How does an antibody grip a surface crowded with long, flexible, positively charged side chains? That is the problem posed by this site on a DUF4442 domain-containing protein from Opitutae, where an arginine-rich helix end lies beside strands and a proline-rich tail. An arginine can be met at its charged tip, along its carbon stem or at its backbone, and each calls for different chemistry.

Target sequence: MKATDLALNRALGILDAPAGADHLLEMPFTPLVQNHLGTMHAAAQFALAEAASAECLQRHFGATLGPVFAVMRGVEVGYRRPATGDLLAYGQPDASTLTGLIDTLRHRGRTKAVILIDLKDRTGTLTFHGQFEWFISLAPPTPP

Starting antibody Fv: VH: EVTLKESGPALVKPTQTLTLTCTFSGFPLNKPATAVGWIRQPPGKALEWLANIYYDDKKDYNPSLKNRLTISKDTSKNQVVLTMTNMDPVDTATYYCARKKYGLLDVWGQGTMVTVSS VL: DIQMTQSPSSLSASVGDRVTITCLASEDISYFLAWYQQKPGKAPKLLIYAAFTLYSGVPSRFSGSGSGTDYTLTISSLQPEDFATYYCQQDFTASLTFGGGTKVEIK

Predicted complex (target, then binder):
């Protein structure tokens, strides 16, 4: 399932990046996502970053692992420059996740993944950075 | 339907080598995230993990006992074998094998008591 | 290795009591914690995994909580069949470690 298929993400106007782009997702600067100061709501920025972290996992690992169950358990975020236009979400796994996730998941069936997200406007100005901690499992999280 | 059963000697003399066999049924040991582990428990004391063997023959050992332990499997017989060298009276314990699935020790054998004495 | 410290080592309680058992890890184990119940002469049974998820068939009076290094097992209303020894166990690393156990006895 793509991040843009989820009802909340569609309602916020979260879009896939164009083919060939370096970023994962976009959020247009619509009235819906603006605060009373005319900048993008902190919550809207977080929603974009959270969606991008899931997309990052899917792109880096989804083809190799197939379907997995993922739950976000922790975040560290920092808001930088004010967001006054469309935002682009860039993402990558941290070094230990990039090298170790597949093997750990295949042996232990559950692992932690850390995804790093930057939000930038179209001029490249950083408005948000975040570290998203996911728990990944081959088995459903519900009781058996 | 999933079962594991431990077998081996009930009495071992100090310095001898203990060999325990876990015979399991109701699951294949050839799927990702599947392993068989050995755990022991001295009388009246806490559980201590010994070793795991995974579907792909990767092995993990308790670091404090690594020099004394060897784990292997024979998938044609649905068996996992643990060997522990240089037995001592402090190694007297109930020895369990258990299935490890998705990181969880979810099905355990009944255990076998091993006494180490002269 | 990650050290797991359980407290108390034993406790006495009556049927209907709320019981809490604490497990401390020597480093952050990020919810990779399981709880087991063991009755005398029997193998341990898995109760809770991932710190707070009940294993199949486990009564809802059992719950897990905590984060980081500090985790708790709670029995909201103790039943006669709950008198047993309880163990925590981390599976954050490949080298599995158990807590020392907590014996819950009838008062």
């Amino acid at each position: 399932m793509k991040a843009t298929d989820l009802a909340l993400n569609r309602a916020l106007g979260i879009l896939d990046a164009p083919a060939g782009a370096d970023h994962l997702l976009e959020m247009p600067f619509t009235p819906l996502v603006q605060n009373h100061l005319g900048t993008m709501h902190a919550a809207a920025q977080f929603a974009l970053a959270e969606a991008a972290s899931a997309e990052c996992l899917q792109r880096h690992f989804g083809a190799t692992l197939g379907p997995v169950f993922a739950v976000m358990r922790g975040v560290e975020v920092g808001y930088r420059r004010p967001a006054t236009g469309d935002l682009l979400a860039y993402g990558q796994p941290d070094a230990s996740t990039l090298t170790g996730l597949i093997d750990t998941l295949r042996h232990r069936g559950r692992t932690k993944a850390v995804i790093l997200i930057d939000l930038k406007d179209r001029t490249g100005t950083l408005t948000f950075h975040g570290q998203f901690e996911w728990f990944i499992s081959l088995a459903p999280p519900t009781p058996p | 339907e999933v079962t594991l059963k431990e077998s081996g000697p009930a009495l071992v003399k100090p310095t001898q080598t203990l060999t325990l066999t876990c015979t399991f049924s109701g699951f294949p040991l050839n799927k990702p995230a599947t392993a068989v582990g050995w755990i022991r428990q001295p009388p009246g004391k806490a559980l201590e993990w010994l070793a795991n063997i995974y579907y792909d023959d990767k092995k993990d050992y308790n670091p404090s006992l690594k020099n004394r332990l060897t784990i292997s499997k024979d998938t044609s017989k649905n068996q996992v074998v643990l060997t522990m060298t240089n037995m001592d009276p402090v190694d007297t314990a109930t020895y369990y094998c258990a299935r490890k699935k998705y990181g969880l020790l979810d099905v355990w054998g009944q255990g076998t008591m091993v006494t180490v004495s002269s | 290795d990650i050290q797991m410290t359980q407290s108390p080592s034993s406790l006495s309680a009556s049927v209907g009591d709320r019981v809490t058992i604490t497990c401390l890890a020597s480093e952050d184990i990020s919810y990779f914690l399981a709880w087991y119940q063991q009755k005398p002469g029997k193998a341990p049974k898995l109760l809770i995994y991932a710190a707070f998820t009940l294993y199949s068939g486990v009564p809802s009076r059992f719950s897990g909580s905590g984060s980081g290094t500090d985790y708790t097992l709670t029995i909201s209303s103790l039943q006669p069949e709950d008198f047993a020894t309880y163990y925590c166990q981390q599976d954050f690393t490949a080298s599995l470690t158990f807590g020392g156990g907590t014996k819950v006895e009838i008062k």

All structures and binding outcomes here are computed predictions, not measurements. Numbering is sequential along each chain. Binder residues are marked heavy-chain or light-chain, and unmarked residues belong to the target.

Light-chain Y31F+S56N changes a tyrosine resting on the target's R73 and a serine hydrogen-bonded to the backbone of P144. Does this mutant stick better than the starting design? No, predicted binding stays roughly where it was, and the start is retained. The phenylalanine only grazes R73 and the asparagine has no lasting contact, while light-chain D91 gains a backbone hydrogen bond with R108. The weakened contacts may be minor, or the gain may offset them.

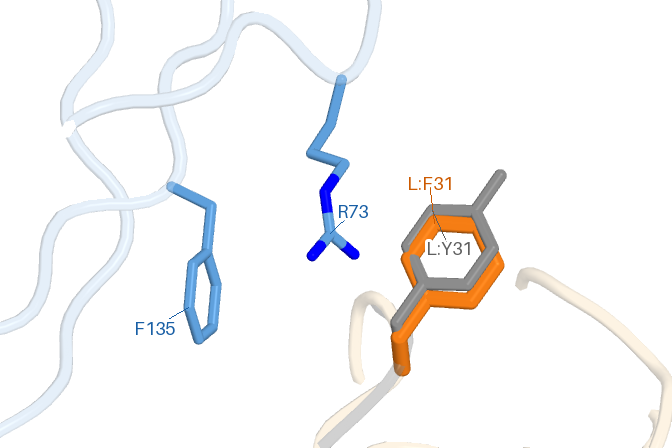
Light-chain Y31F near R73 and F135, with the old side chain gray, the new one orange and target residues blue. Each close-up shows one of several predicted models, with close polar atoms joined by dashes; the discussion ignores those that don't recur across predictions.

Light-chain F52L+T53P replaces a phenylalanine that brushes R73 and a threonine with no regular partner on the target. Has binding improved over the best design so far? No, predicted binding has declined. The complex cannot be modelled reliably, so contacts offer no explanation, though proline may distort the loop by restricting its backbone.

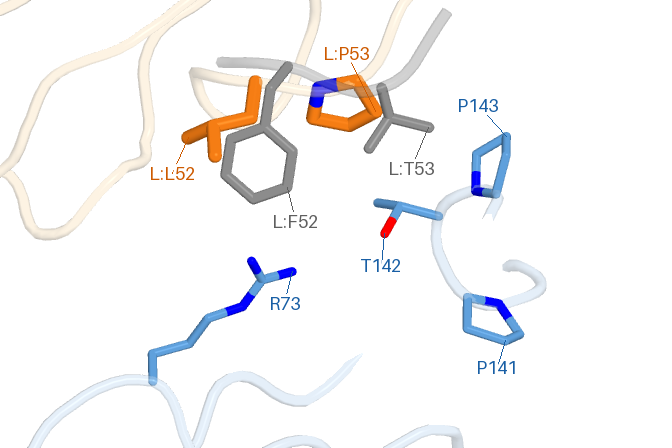
Light-chain F52L+T53P with target R73, P141, T142 and P143.

Heavy-chain Y55W enlarges a ring that only just reaches R106 and H107 on the target helix. Does it impair binding? No, binding is predicted to remain intact, but without a gain the swap is dropped. Tryptophan lies against both residues, heavy-chain G103 adds a backbone hydrogen bond with R110, and light-chain A50 meets F135. More contact need not make a better design.

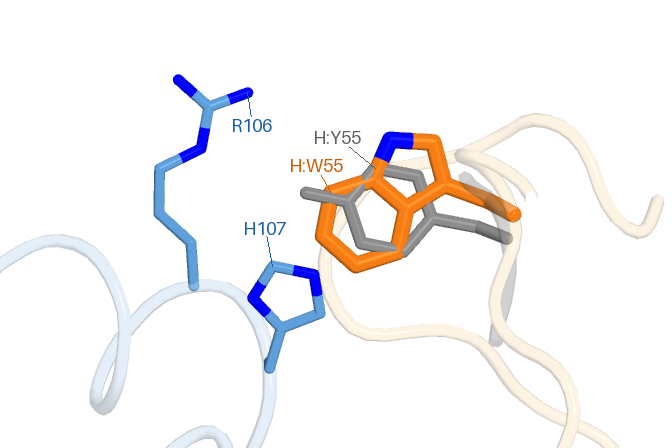
Heavy-chain Y55W beside target R106 and H107.

Heavy-chain P32I replaces a CDR-H1 proline in faint contact with R106. Does it hurt binding? No, it is predicted to help, and this mutant becomes the best design so far. Isoleucine settles against R106 and L138, and light-chain S30 now nestles against K112. The branched hydrocarbon probably suits the nonpolar surface offered by a leucine and an arginine stem.

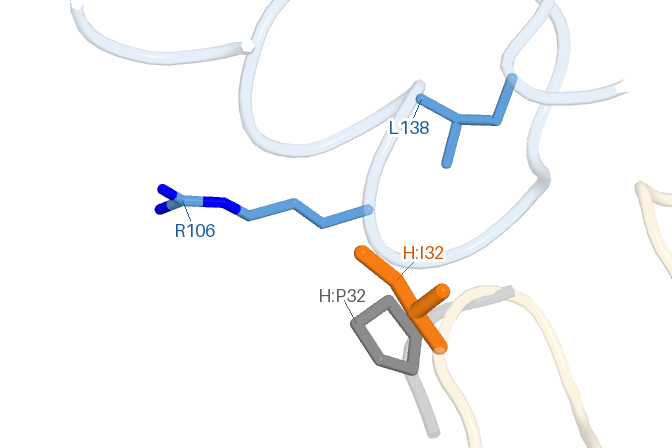
Heavy-chain P32I with target R106 and L138.

On this new background, light-chain S30K+S56Y changes two serines: the first touches and hydrogen-bonds to K112, and the second now merely skims P144. Is recognition compromised? Yes, predicted recognition is severely compromised, and no dependable pose emerges. Repulsion between the new lysine and K112 is plausible, but the bulky tyrosine could share the blame.

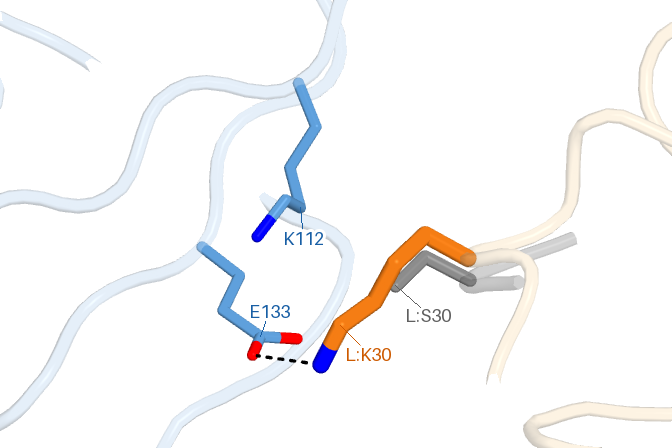
Light-chain S30K near target K112 and E133.

Light-chain D91F puts a phenyl ring in CDR-L3, where aspartate forms a salt bridge with R110. Does the antibody hold on better? No, modelled binding is far worse, and its placement on the target becomes uncertain. The likely cause is that R110 loses its countercharge and faces a larger, nonpolar group instead.

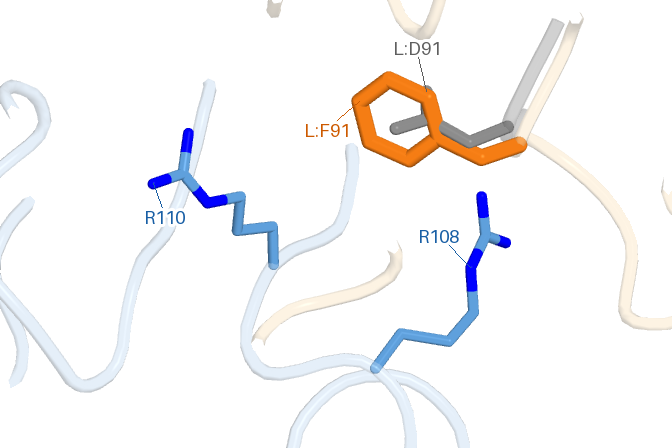
Light-chain D91F with target R108 and R110.

Heavy-chain I32M exchanges the isoleucine lying on R106 and L138 for an unbranched, more flexible side chain. Is this an improvement? No, computed binding is on a par, so isoleucine stays. Methionine covers the same residues, suggesting that the position needs hydrophobic reach more than one exact shape.

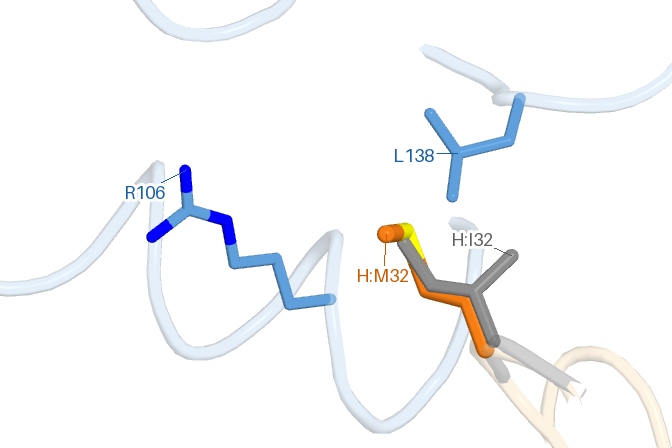
Heavy-chain I32M beside target R106 and L138.

Heavy-chain L104Y replaces a CDR-H3 leucine that scarcely meets R110. Is binding impaired? Yes, the prediction is that it is. Tyrosine leans on R110 and hydrogen-bonds to it, and light-chain D91 gains a backbone hydrogen bond with R108. However, packing is lost between light-chain S30 and K112, and between light-chain Y49 and P143. Making room for the ring may unsettle the light chain.

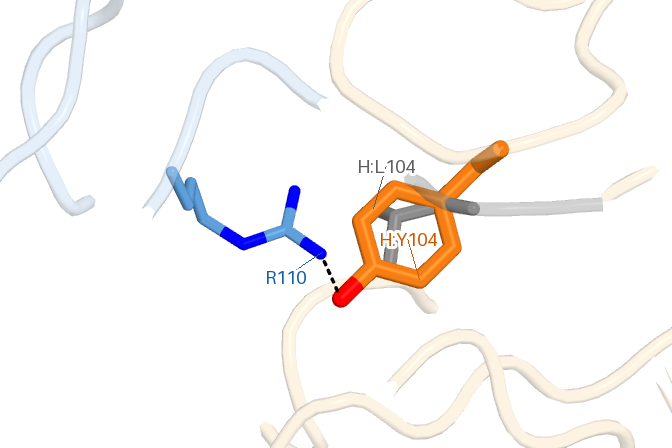
Heavy-chain L104Y next to target R110.

Heavy-chain K101Y + light-chain T53I changes two residues that have no consistent contact with the target. Does binding suffer? No, the predicted effect is essentially neutral, and the pair is not kept. Tyrosine reaches P140 and P141, isoleucine reaches F69, and the pose shifts. Further packing appears, but heavy-chain I32 leaves L138, heavy-chain A33 and Y102 lose their backbone hydrogen bonds, and heavy-chain D56 approaches the similarly charged D103. Gains and costs seem to cancel.

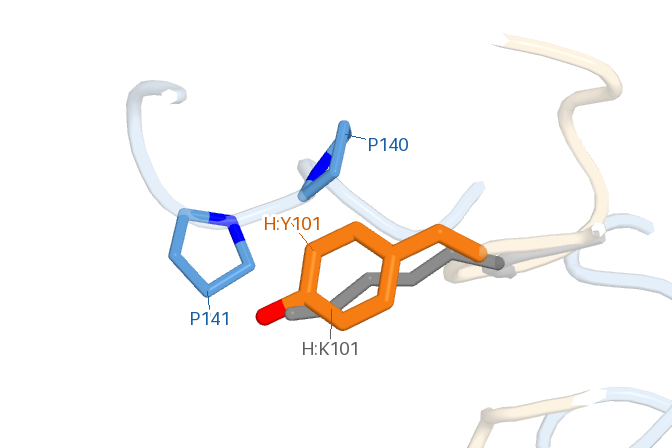
Heavy-chain K101Y near target P140 and P141, with the old binder laid onto the new pose.

Heavy-chain G103M + light-chain F92Q alters two residues that make backbone hydrogen bonds with R108, and the phenylalanine also rests on K112. Does this compromise recognition? Yes, drastically, according to the prediction, which yields no trustworthy pose. Methionine may not fit where glycine brings two backbones together, and glutamine may cover the lysine stem poorly, but the effects cannot be separated.

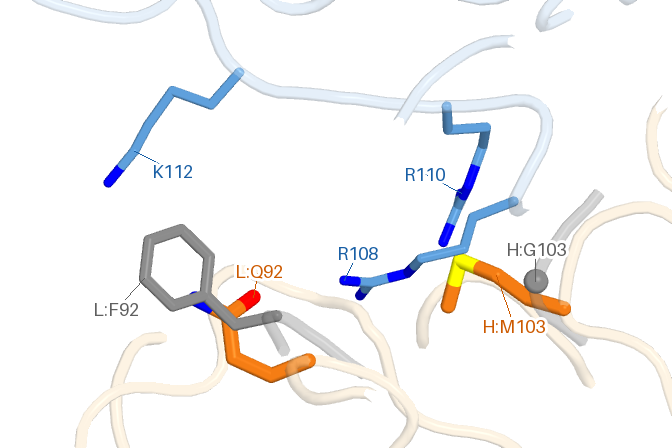
Heavy-chain G103M + light-chain F92Q with target R108, R110 and K112.

Heavy-chain K58Q removes the charge from a CDR-H2 side chain lying against H107. Does that make the binder stick better? No, it makes predicted binding worse. Glutamine still lies against H107, and light-chain S30 gains a backbone hydrogen bond with R73, so the contacts do not explain the decline. A lost longer-range attraction to the target's D103 is one possibility.

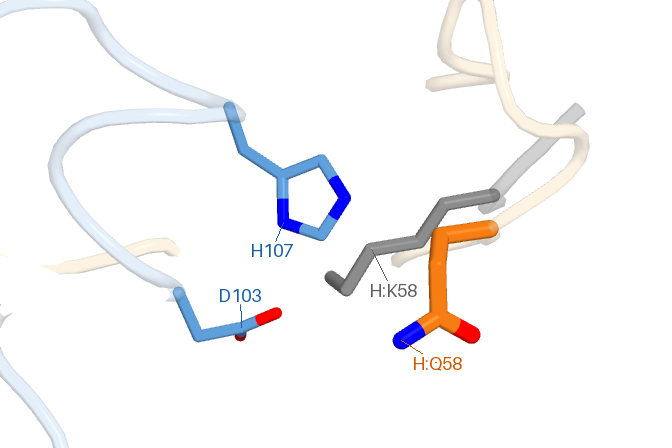
Heavy-chain K58Q near target D103 and H107.

Heavy-chain D56E + light-chain T93V lengthens an aspartate that touches and hydrogen-bonds to H107, and replaces a threonine that makes a backbone hydrogen bond with R108. Has binding improved? No, computed binding has fallen steeply, leaving no reliable arrangement to inspect. Glutamate may overshoot the histidine, or valine may disturb CDR-L3. Even swaps between similar side chains can together be costly.

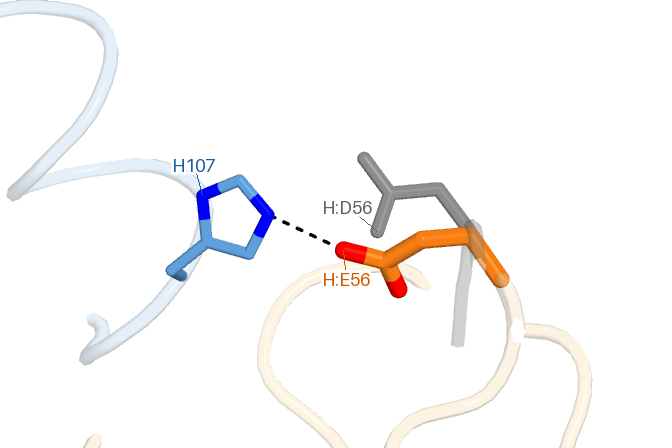
Heavy-chain D56E beside target H107.

Heavy-chain K100M+K101Y replaces two CDR-H3 lysines, the first grazing R108 and the second without a steady partner. Does this impair binding? No, it improves predicted binding, and both swaps are carried forward. Methionine still only grazes R108, while tyrosine sits on P141 and hydrogen-bonds to its backbone. Heavy-chain Y54, Y55 and Y102 gain packing against R108, H107 and P140 respectively, though contacts with A139 and P143 are lost. Rings suit proline, and shedding positive charge probably helps at a basic site. Still, the same tyrosine brought no net gain in its earlier pairing, so the credit belongs to the pair.

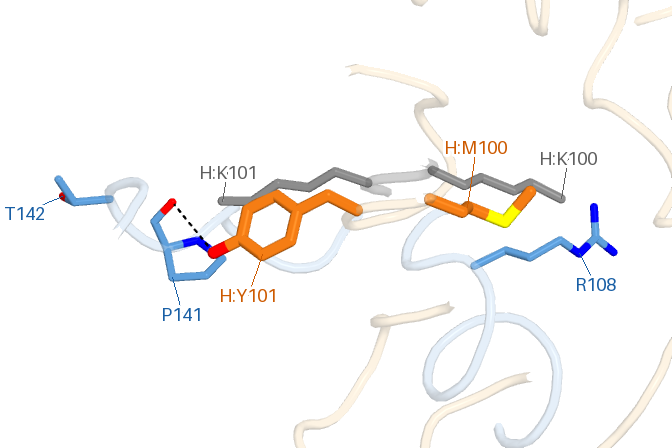
Heavy-chain K100M+K101Y with target R108, P141 and T142.

Light-chain Y31G removes the CDR-L1 ring that rests on R73. Does it hurt binding? No, it actually helps in the prediction, and it joins the best design so far. Glycine makes no lasting contact, and heavy-chain Y101 moves its packing from P141 to P140. These contacts do not readily explain the gain. Since the earlier mutant with phenylalanine here was neutral, losing the ring's bulk or freeing the backbone may let the antibody seat better.

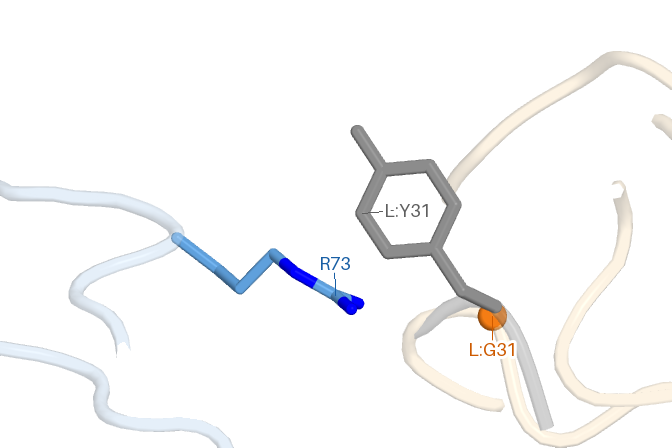
Light-chain Y31G next to target R73.

Heavy-chain Y55E trades a ring that now lies on H107 for a negative charge. Is recognition compromised? Yes, modelled recognition is poorer. Glutamate forms a salt bridge with R106, but the H107 contact goes, and heavy-chain Y101 slips off P140. As tryptophan was tolerated here, aromatic packing seems worth more than an ion pair that must compete with water.

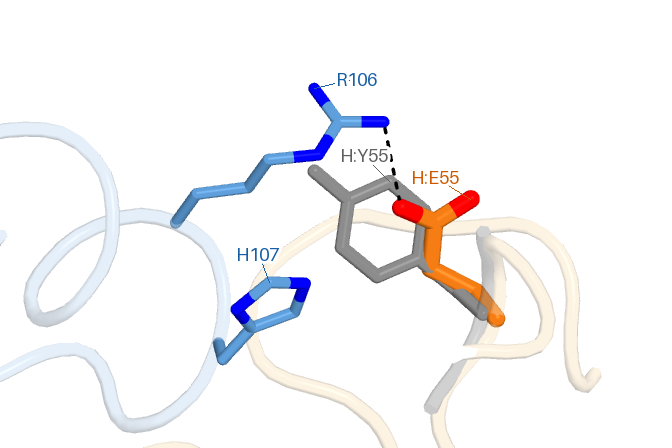
Heavy-chain Y55E with target R106 and H107.

Heavy-chain A33G takes the methyl group from a residue whose backbone hydrogen-bonds to that of R106. Does the antibody grip better? No, its grip is expected to weaken. That bond survives, and some new packing forms at R106 and P143. Yet heavy-chain I32 loses L138, heavy-chain Y101 loses P140, and heavy-chain G103 loses its bond to R108. Alanine probably steadies the loop in a way that supports those contacts.

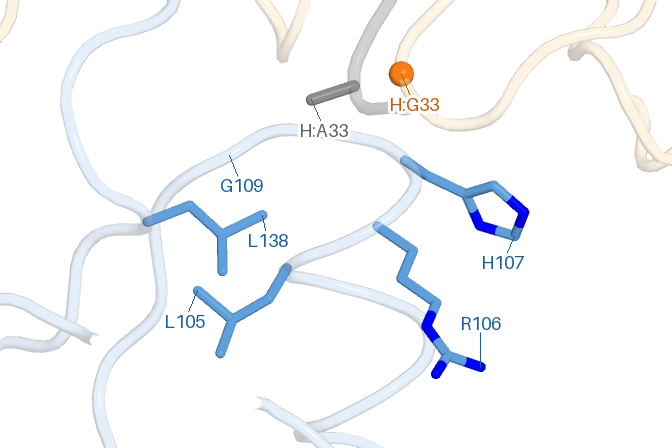
Heavy-chain A33G among target L105, R106, H107, G109 and L138.

Heavy-chain K58G + light-chain F32I removes the lysine against H107 and replaces a ring spanning R110, T111 and F135. Has binding improved over the best design so far? No, predicted binding has declined sharply. Glycine hardly reaches H107, isoleucine keeps only F135, and heavy-chain tyrosines lose contact with H107 and P140. Trimming both side chains probably loosens the whole fit, though the share due to each is unknown.

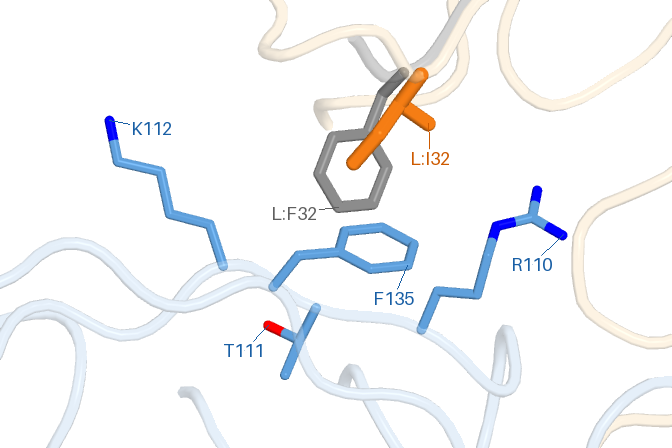
Light-chain F32I with target R110, T111, K112 and F135.

The best design overall carries heavy-chain P32I+K100M+K101Y and light-chain Y31G. It is predicted to bind far better than the start, and its interface is modelled with confidence.

Final design: VH: EVTLKESGPALVKPTQTLTLTCTFSGFPLNKIATAVGWIRQPPGKALEWLANIYYDDKKDYNPSLKNRLTISKDTSKNQVVLTMTNMDPVDTATYYCARMYYGLLDVWGQGTMVTVSS VL: DIQMTQSPSSLSASVGDRVTITCLASEDISGFLAWYQQKPGKAPKLLIYAAFTLYSGVPSRFSGSGSGTDYTLTISSLQPEDFATYYCQQDFTASLTFGGGTKVEIK

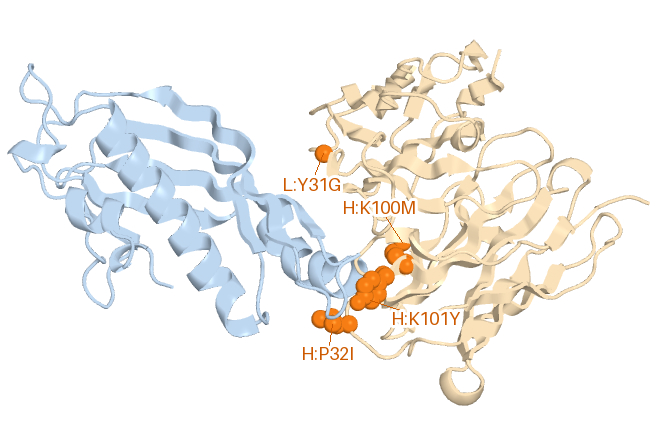
The whole final complex, with the target pale blue, the binder pale orange and side chains that differ from the start as orange spheres.

The predictions favor a binder that holds the end of the target helix by backbone hydrogen bonds: heavy-chain A33 to R106, heavy-chain G103 and light-chain F92 to R108, and heavy-chain Y102 to the neighbouring R110. They also favor an aspartate at light-chain 91 to pair with R110. Around H107, the best design keeps heavy-chain Y54, D56 and K58, with an aromatic ring at heavy-chain 55. On the strands it keeps light-chain F32 over R110, T111 and F135, and the small, polar light-chain S30 at K112.

Around this core, the predictions favor isoleucine or methionine at heavy-chain 32, glycine at light-chain 31, and methionine with tyrosine at heavy-chain 100 and 101. In the final model that tyrosine rests on P140 and hydrogen-bonds to the backbone of T142, while heavy-chain L104 and light-chain Y49 and Y55 gather around P144.

They disfavor glycine at heavy-chain 33, glutamate at heavy-chain 55, glutamine at heavy-chain 58 and tyrosine at heavy-chain 104. Paired swaps warn, less specifically, against a lysine facing K112, proline at light-chain 53, bulk at heavy-chain 103, a longer acid at heavy-chain 56, and losing the rings at light-chain 32 or 92. At this site, a new contact appears to be worth having only if the rest of the interface stays seated.